Single-residue swaps in a minibinder against a flatworm C2 domain-containing protein

The target is a C2 domain-containing protein from Platyhelminthes, possibly a single domain of it.

Target sequence: MNVFVRVKVIEARQLQGANISPICKVNCYNQAKQTRVKNSSNSPYWGETFFFNFRVSPAVLMEQMIQFGVFNSRHLRSDALVGNFKFDLAIAYEEDGHCVLNKWLLLCDPEDTMSGPKGYLKMSIVILGPGDEPPSMKCTDDENEDIES

Starting binder sequence: VKKFSSEPSKKILEILNDFLQDYYGLPLEDSKIFVAEKKNRKTIAVFRKNKNGKIIIAIIFTFTYRRGRWYQLITEIPKKKIEKVLEKYKKLQQ

Modelled complex:
């Protein structure tokens, strides 16, 4: 009963803040991973892929959330949140192929959603059930069929 | 409840305009907009023309409802696929 979630954090654009050094933190259900820091950029490109393996049934995982947080990584200080997006994993699972590919997320301040956009984050999510397929999504980004949805 | 709506709401129009301004430096004006709705899902396809009437930008906004929340996903359509996607939406509108 392993469910595999592959997350690609591709890039961000129009991140709010002067000359920030962004890092993207991904919280998928009960696991967290983060990108490297990109120095002095409001439109960073990461292109980083993360693999999450969960020892639960698909039904349990489909009740869980994935969260993307873009932070300004400051030397000798806590990371400061730039913007956030929280996403129900079931939405990705219910898509054909159990994936959402090359989608831009509107980043917001979770404490004040009326403050407007904090930037945009491009990512991909693929969900694989137990044992039925290898990690066959090696080239999912070049199959950018999400535009025909 | 699956059918095309006539116009997006004012809130949605602001989101579309903000994205176009942020990404392309262009207002929403001169855009052809298709709205498709079905249970728990609203899709808005925006095709922005230049002054010659040629479609230069195509963006799809997908809003999905689950557990009391709407989630927004945005898709940029590669230039080489714009005409194919436009024809798809024209057929759905018929």
């Amino acid at each position: 009963m392993n469910v595999f979630v592959r997350v690609k954090v591709i890039e961000a654009r129009q991140l709010q803040g002067a000359n920030i050094s962004p890092i993207c933190k991904v919280n998928c259900y009960n696991q967290a991973k983060q990108t490297r820091v990109k120095n002095s950029s409001n439109s960073p490109y990461w292109g980083e892929t993360f693999f999450f393996n969960f020892r639960v049934s698909p039904a349990v995982l489909m009740e869980q959330m994935i969260q993307f947080g873009v932070f300004n990584s400051r030397h000798l200080r806590s990371d400061a949140l730039v913007g956030n997006f929280k996403f129900d994993l079931a939405i990705a699972y219910e898509e054909d192929g159990h994936c959402v590919l090359n989608k831009w997320l509107l980043l917001c301040d979770p404490e004040d959603t009326m403050s407007g956009p904090k930037g945009y984050l491009k990512m991909s999510i693929v969900i694989l059930g137990p044992g039925d397929e290898p990690p066959s999504m090696k080239c999912t980004d070049d199959e950018n069929e999400d535009i025909e949805s | 409840v699956k059918k095309f709506s006539s116009e997006p709401s004012k809130k949605i129009l602001e989101i579309l305009n903000d994205f176009l301004q942020d990404y392309y430096g262009l207002p929403l004006e001169d855009s052809k907009i298709f709205v498709a709705e079905k249970k728990n899902r609203k899709t808005i396809a925006v095709f922005r023309k230049n002054k010659n009437g040629k479609i230069i930008i195509a963006i799809i906004f997908t809003f999905t409802y689950r557990r009391g929340r709407w989630y927004q996903l945005i898709t940029e359509i590669p230039k080489k696929k714009i005409e194919k996607v436009l024809e798809k939406y024209k057929k759905l509108q018929q």

All structures and all changes in binding described here are computational predictions, unconfirmed by measurement.

The starting binder serves as the first template, the best design so far against which each mutant is compared. The swap p.Arg66Asn alters a strand 3 arginine that lies against target Asp88, Ala90 and Ile91 and forms salt bridges with Asp88 and Glu94. The mutant is a poorer predicted binder. Asn66 hydrogen-bonds to Asp88 and still touches Ile91, while binder Arg67 takes up a salt bridge with Asp88. A short, neutral amide probably cannot replace a long cation on this acidic patch.

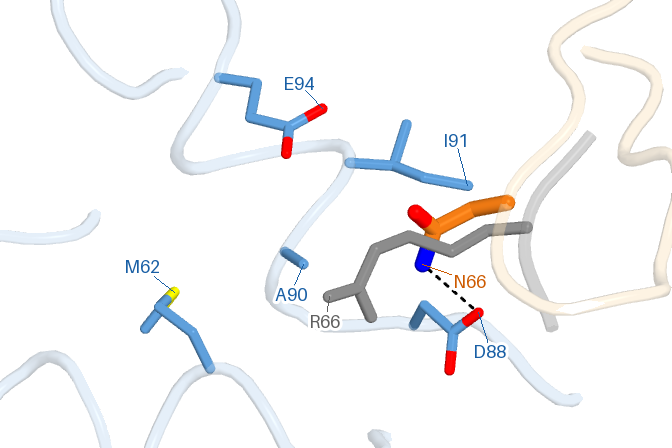
The p.Arg66Asn swap near target Asp88, Ile91 and Glu94, with the old side chain gray, the new one orange and target residues blue. Each close-up shows one of several predicted models, with close polar atoms joined by dashes; the text follows the consensus of the predictions, so the two can differ.

In strand 4, p.Gln72Asp replaces a glutamine that only grazes target Phe85, Trp104 and Leu106. This mutant underperforms badly in silico. The model cannot place it reliably on the target, perhaps because a carboxylate is costly beside hydrophobic residues and aspartate is a poor strand former.

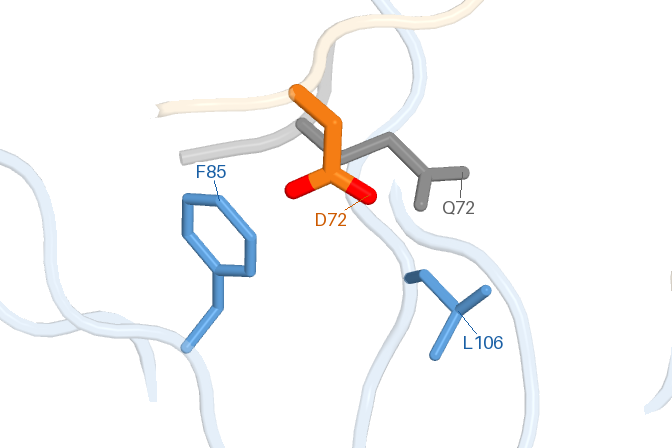
The p.Gln72Asp swap with target Phe85 and Leu106.

With p.Arg66Asp, the arginine that pairs with target Asp88 and Glu94 becomes an acid. The predicted loss is large, and no dependable binding mode emerges. Repulsion presumably takes the place of attraction, which would explain why aspartate fares worse here than asparagine.

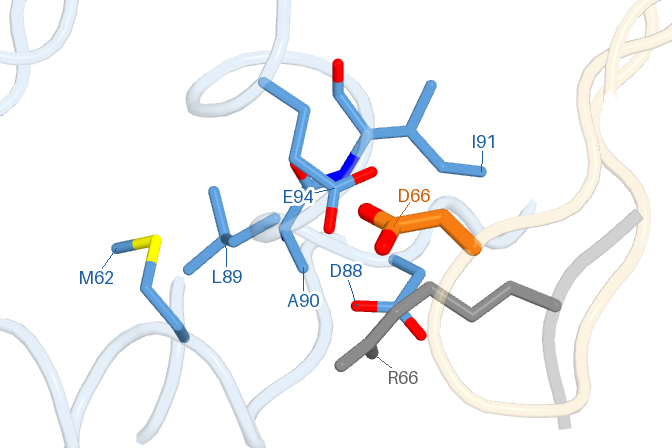
The p.Arg66Asp mutant overlaid on the template's pose, near target Asp88 and Glu94.

The swap p.Lys81Glu reverses a charge in helix 2, where the lysine just brushes target Asn144. By the model, the mutant is far less likely to bind. Glu81 makes no lasting target contact, and binder Thr64 loses its packing against Ile91. The contacts hardly explain so large a drop, although the nearby acidic tail of the target may repel the glutamate.

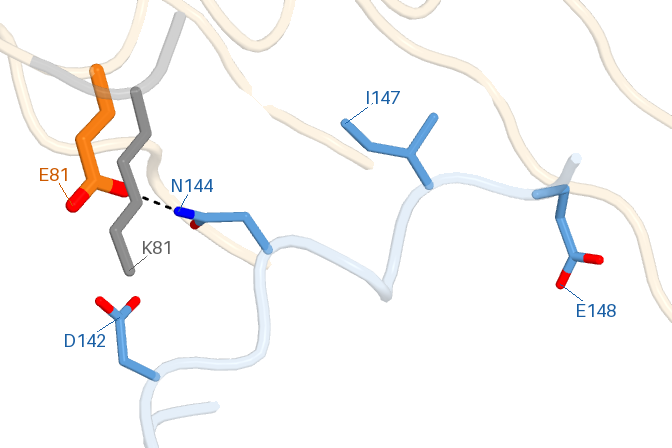
The p.Lys81Glu swap near target Asp142, Asn144 and Glu148.

In p.Asn50Asp, an acid replaces a loop asparagine that has no persistent contact with the target. The mutant is superior by the score and becomes the template. Asp50 also stays clear of the target, so the contacts leave the gain unexplained; an effect on the binder's own lysine-rich loop is possible.

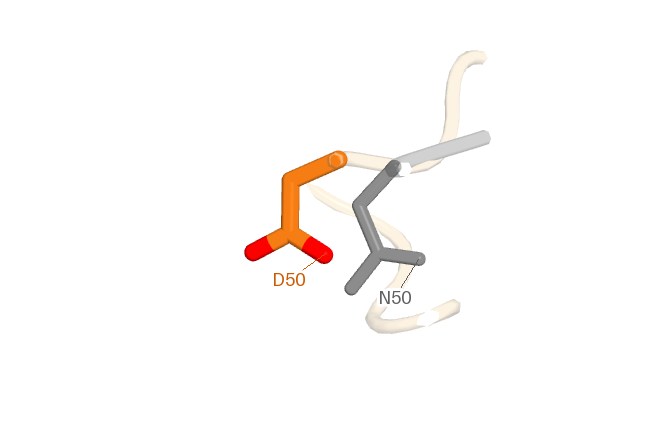
The p.Asn50Asp swap, with no target residue close enough to be drawn.

Binder Asp22 in helix 1, changed in p.Asp22Gln, rests against and hydrogen-bonds to target Tyr120, and has a backbone hydrogen bond with Gln14. The result is a predicted loss. Gln22 keeps the Gln14 bond but leaves Tyr120 for Pro117, and binder Glu76 switches its salt bridge from Lys122 to Arg13. The shorter, charged aspartate seems the better partner for the tyrosine.

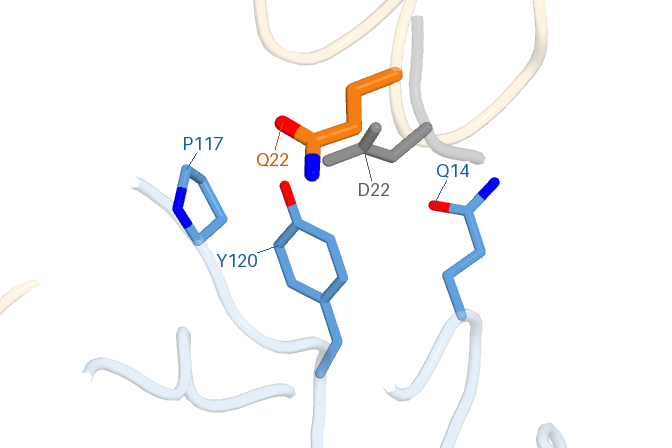
The p.Asp22Gln swap with target Gln14, Pro117 and Tyr120.

The swap p.Leu73Tyr enlarges a strand 4 leucine that sits against target Phe87 and Lys103. The mutant is inferior by the score. Tyr73 touches the same residues, but binder Tyr23 loses a hydrogen bond to Arg13 and binder Ile74 no longer packs against Trp104. The polar hydroxyl may fit poorly in this largely hydrophobic site and disturb the neighboring contacts.

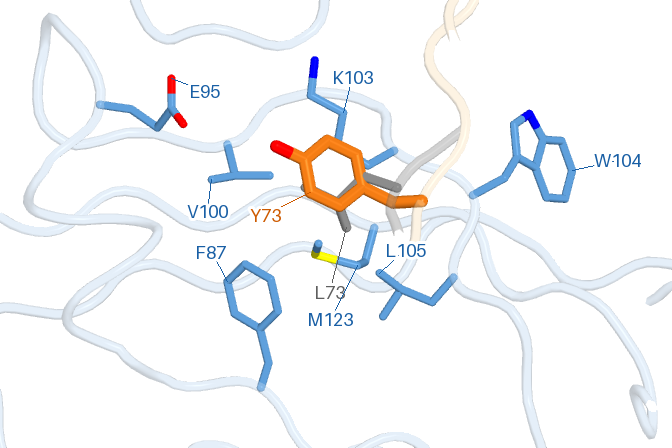
The p.Leu73Tyr swap among target Phe87, Val100, Lys103 and Leu105.

In helix 1, p.Tyr23Phe removes the hydroxyl from a tyrosine that hydrogen-bonds to target Arg13 and leans on Arg13 and Trp104. This mutant strongly outperforms the template in silico and replaces it, carrying Asp50 forward. Phe23 keeps that packing, extends it to Tyr120 and has a backbone hydrogen bond with Arg13. Binder Ile74 also reaches Tyr120, while the Asp22 bond to target Gln14 and the Glu76 salt bridge to target Lys122 disappear. Without the hydroxyl, the ring probably settles more snugly among the target's aromatic side chains.

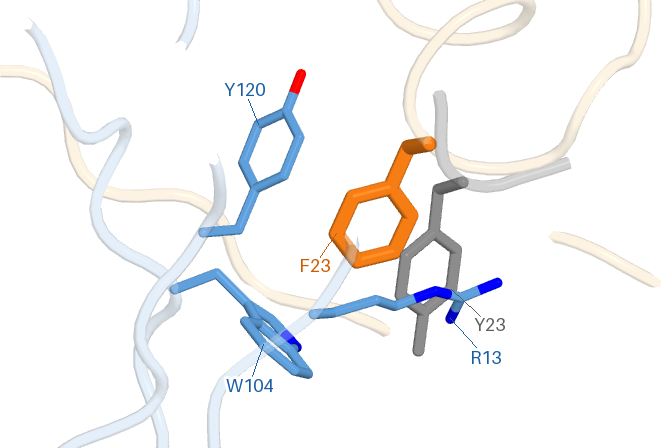
The p.Tyr23Phe swap with target Arg13, Trp104 and Tyr120.

The swap p.Thr64Ile makes a strand 3 residue that touches target Ile91 more hydrophobic. Predicted binding is essentially unchanged, and the template stays. Ile64 still meets Ile91. Binder Phe19 and Glu76 gain packing on Trp104, but binder Arg67 lets go of Glu63, and these and other small changes apparently cancel.

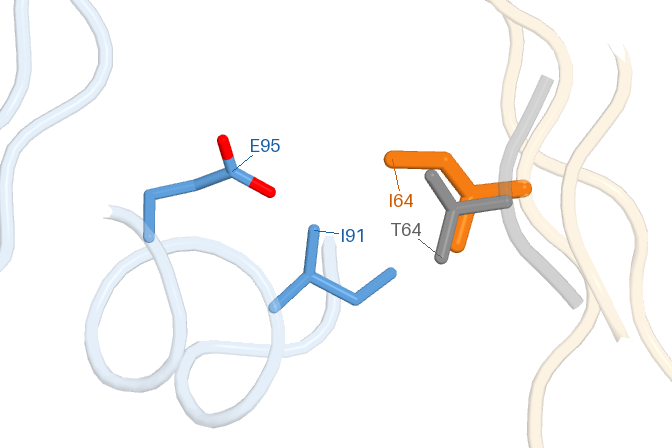
The p.Thr64Ile swap with target Ile91 and Glu95.

In p.Pro78Phe, an aromatic residue replaces a loop proline that has no stable target contact in the current template. The mutant is a much poorer predicted binder, and its position on the target is uncertain. The proline may shape the turn into helix 2, or the bulky ring may crowd the target's tail.

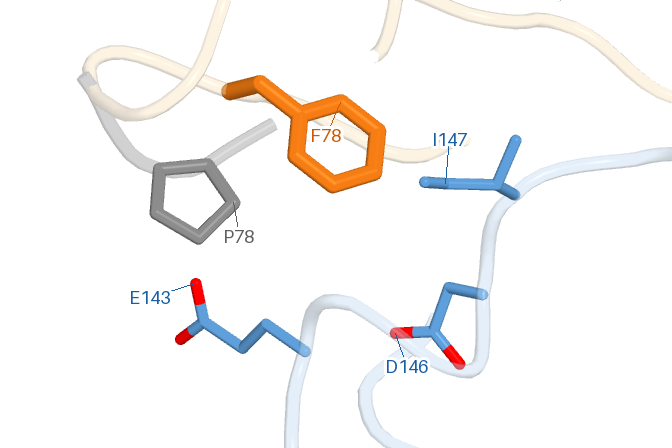
The p.Pro78Phe mutant overlaid on the template's pose, near target Glu143, Asp146 and Ile147.

The swap p.Lys84Ser shortens a helix 2 lysine that does not steadily engage the target. By the score, mutant and template are about level. Ser84 is likewise unengaged, and although binder Arg67 loses its hydrogen bond to the Glu63 backbone, the lysine appears dispensable.

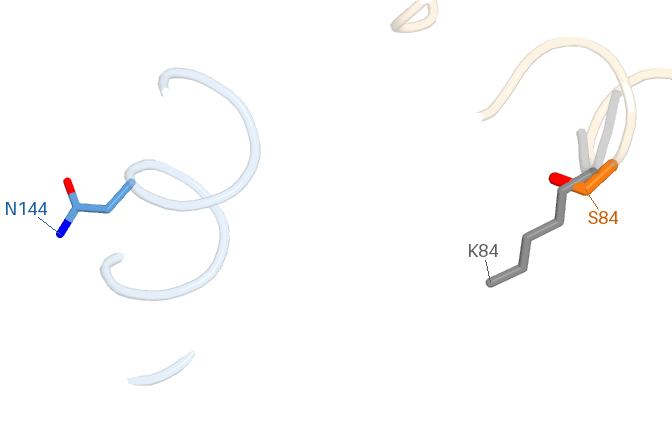
The p.Lys84Ser swap near target Asn144.

With p.Leu73Phe, a ring without a hydroxyl replaces the leucine, which now contacts target Phe87, Val100 and Lys103. There is no appreciable predicted gain or loss. Phe73 additionally reaches Phe85, Ile91 and Leu105, but binder Arg67 parts from Glu63 and binder Tyr71 from Met65, so the extra packing may be offset. The site evidently has room for a ring, which points to the hydroxyl as tyrosine's problem, although that swap was made on an earlier template.

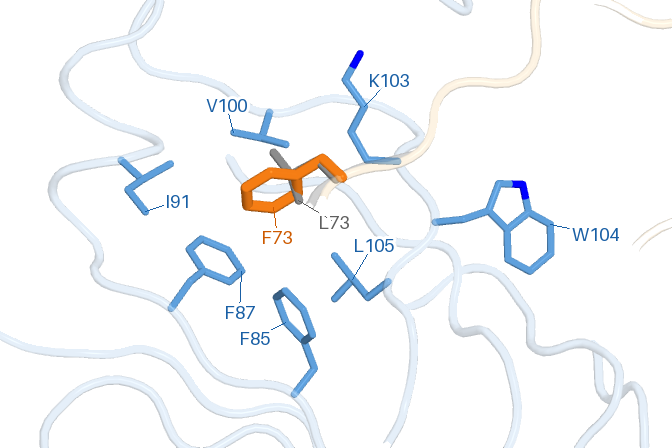
The p.Leu73Phe swap among target Phe85, Phe87, Ile91 and Leu105.

The swap p.Lys84Asp reverses the charge of the helix 2 lysine that lacks a regular target partner. The mutant is about as likely to bind as the template, by the model. Asp84 finds no partner either, suggesting that charge matters much less here than at binder position 81.

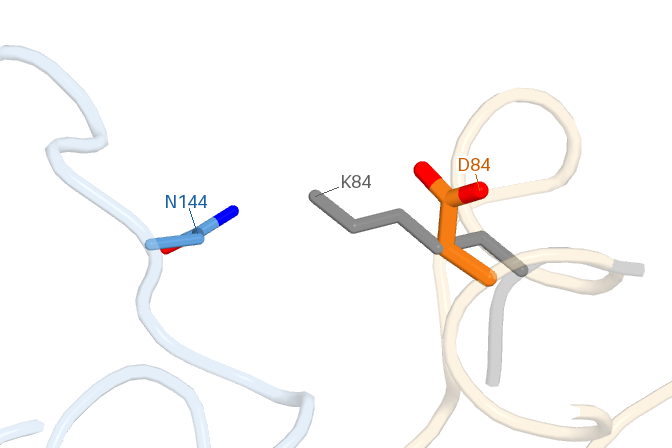
The p.Lys84Asp swap near target Asn144.

In p.Gln72Thr, threonine replaces the glutamine that skims target Phe85, Trp104 and Leu106. The mutant performs comparably in silico. Thr72 packs against Leu106, and binder Phe19 gains contact with Trp104 as binder Ile74 loses its packing there. Since a short, neutral, strand-favoring residue is tolerated, aspartate's loss more likely reflects charge or backbone preference than length.

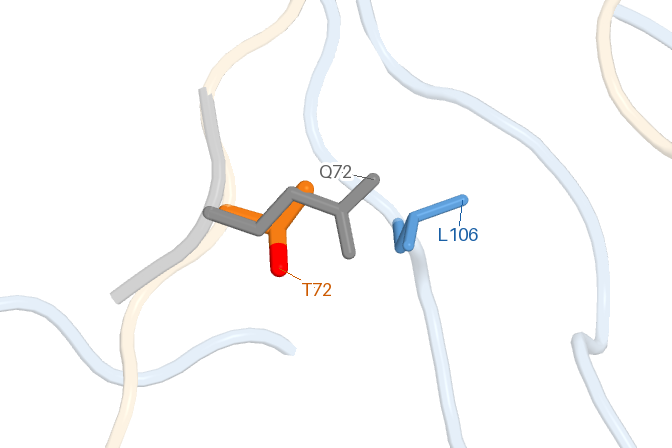
The p.Gln72Thr swap with target Leu106.

The swap p.Glu76Ser trims a strand 4 glutamate that hydrogen-bonds to target Trp104. By the model, this mutant is less likely to bind. Ser76 touches Ile147 instead, and the binder shifts, separating its Tyr71 from Met65 and its Ile74 from Tyr120. Serine is probably too short to keep the Trp104 bond, which may help hold the strand in place.

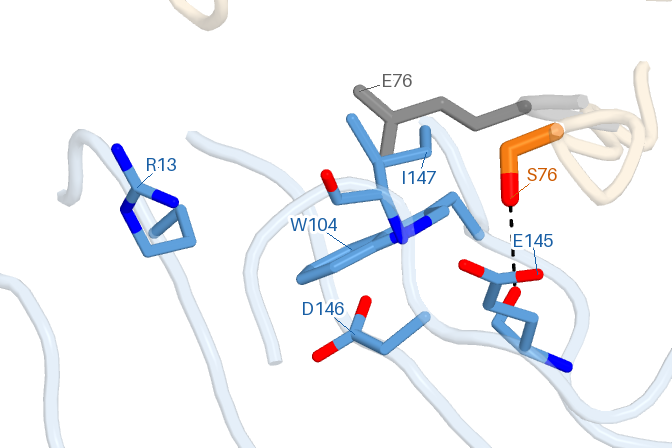
The p.Glu76Ser swap with target Arg13, Trp104 and Ile147.

In p.Arg69Gly, the side chain is removed from a strand 4 arginine that lies near the similarly charged target Lys86. The mutant is an equivalent predicted binder. Gly69 has no lasting target contact. The repulsion may be weak, or its relief may be balanced by glycine's added flexibility.

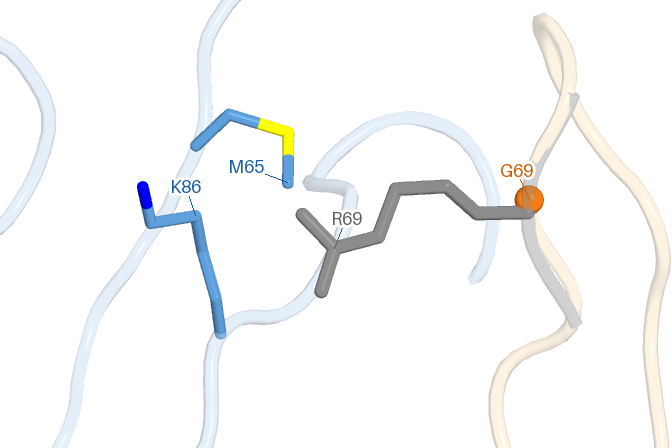
The p.Arg69Gly swap near target Met65 and Lys86.

The swap p.Tyr71Thr shrinks a strand 4 tyrosine that covers target Met65, Phe87, Asp88 and Ile91. The score is little changed, and the template is retained. The binder repositions, with Thr71 against Phe85, Phe87 and Ile91 and binder Arg69 forming a salt bridge to Asp88. These contacts may compensate for the missing ring.

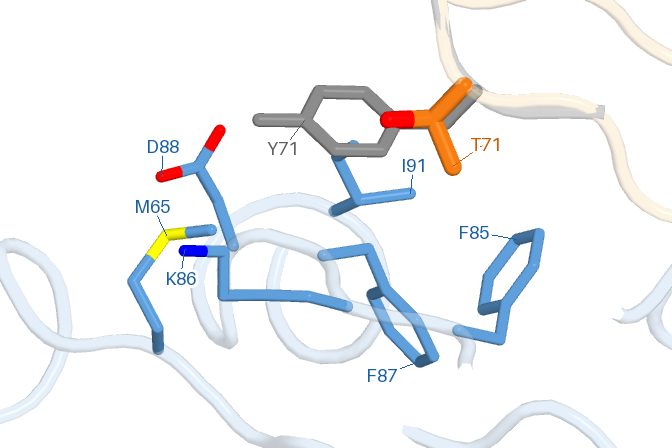
The p.Tyr71Thr swap with target Met65, Phe85, Phe87 and Ile91.

The best design overall carries p.Tyr23Phe and p.Asn50Asp. It is a far better predicted binder than the starting design, and its interface is modelled with confidence.

Final binder sequence: VKKFSSEPSKKILEILNDFLQDFYGLPLEDSKIFVAEKKNRKTIAVFRKDKNGKIIIAIIFTFTYRRGRWYQLITEIPKKKIEKVLEKYKKLQQ

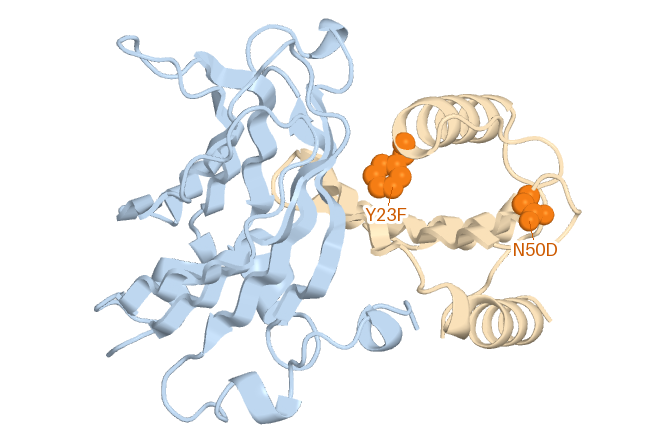
The final complex, with the target pale blue, the binder pale orange and the side chains that differ from the start as orange spheres.

The predictions favor a binder whose strand 4 pairs with the target through a backbone hydrogen bond between binder Ile74 and target Trp104, supported by hydrogen bonds from Thr75 to target Lys103 and from Glu76 to target Trp104. The patch formed by target Arg13, Trp104 and Tyr120 prefers phenylalanine to tyrosine at binder position 23, with Phe19 and a short acid at 22 also meeting Tyr120. Binder position 73 suits a nonpolar leucine or phenylalanine against target Phe87, and position 66 suits a long cation beside target Asp88 and Glu94.

Binder positions 64, 69, 71 and 84 tolerate the swaps tried, and 72 accepts threonine. Aspartate is favored at 50, for reasons the contacts do not reveal. The predictions argue against acids at 66, 72 and 81, asparagine at 66, glutamine at 22, tyrosine at 73, serine at 76 and phenylalanine in place of Pro78.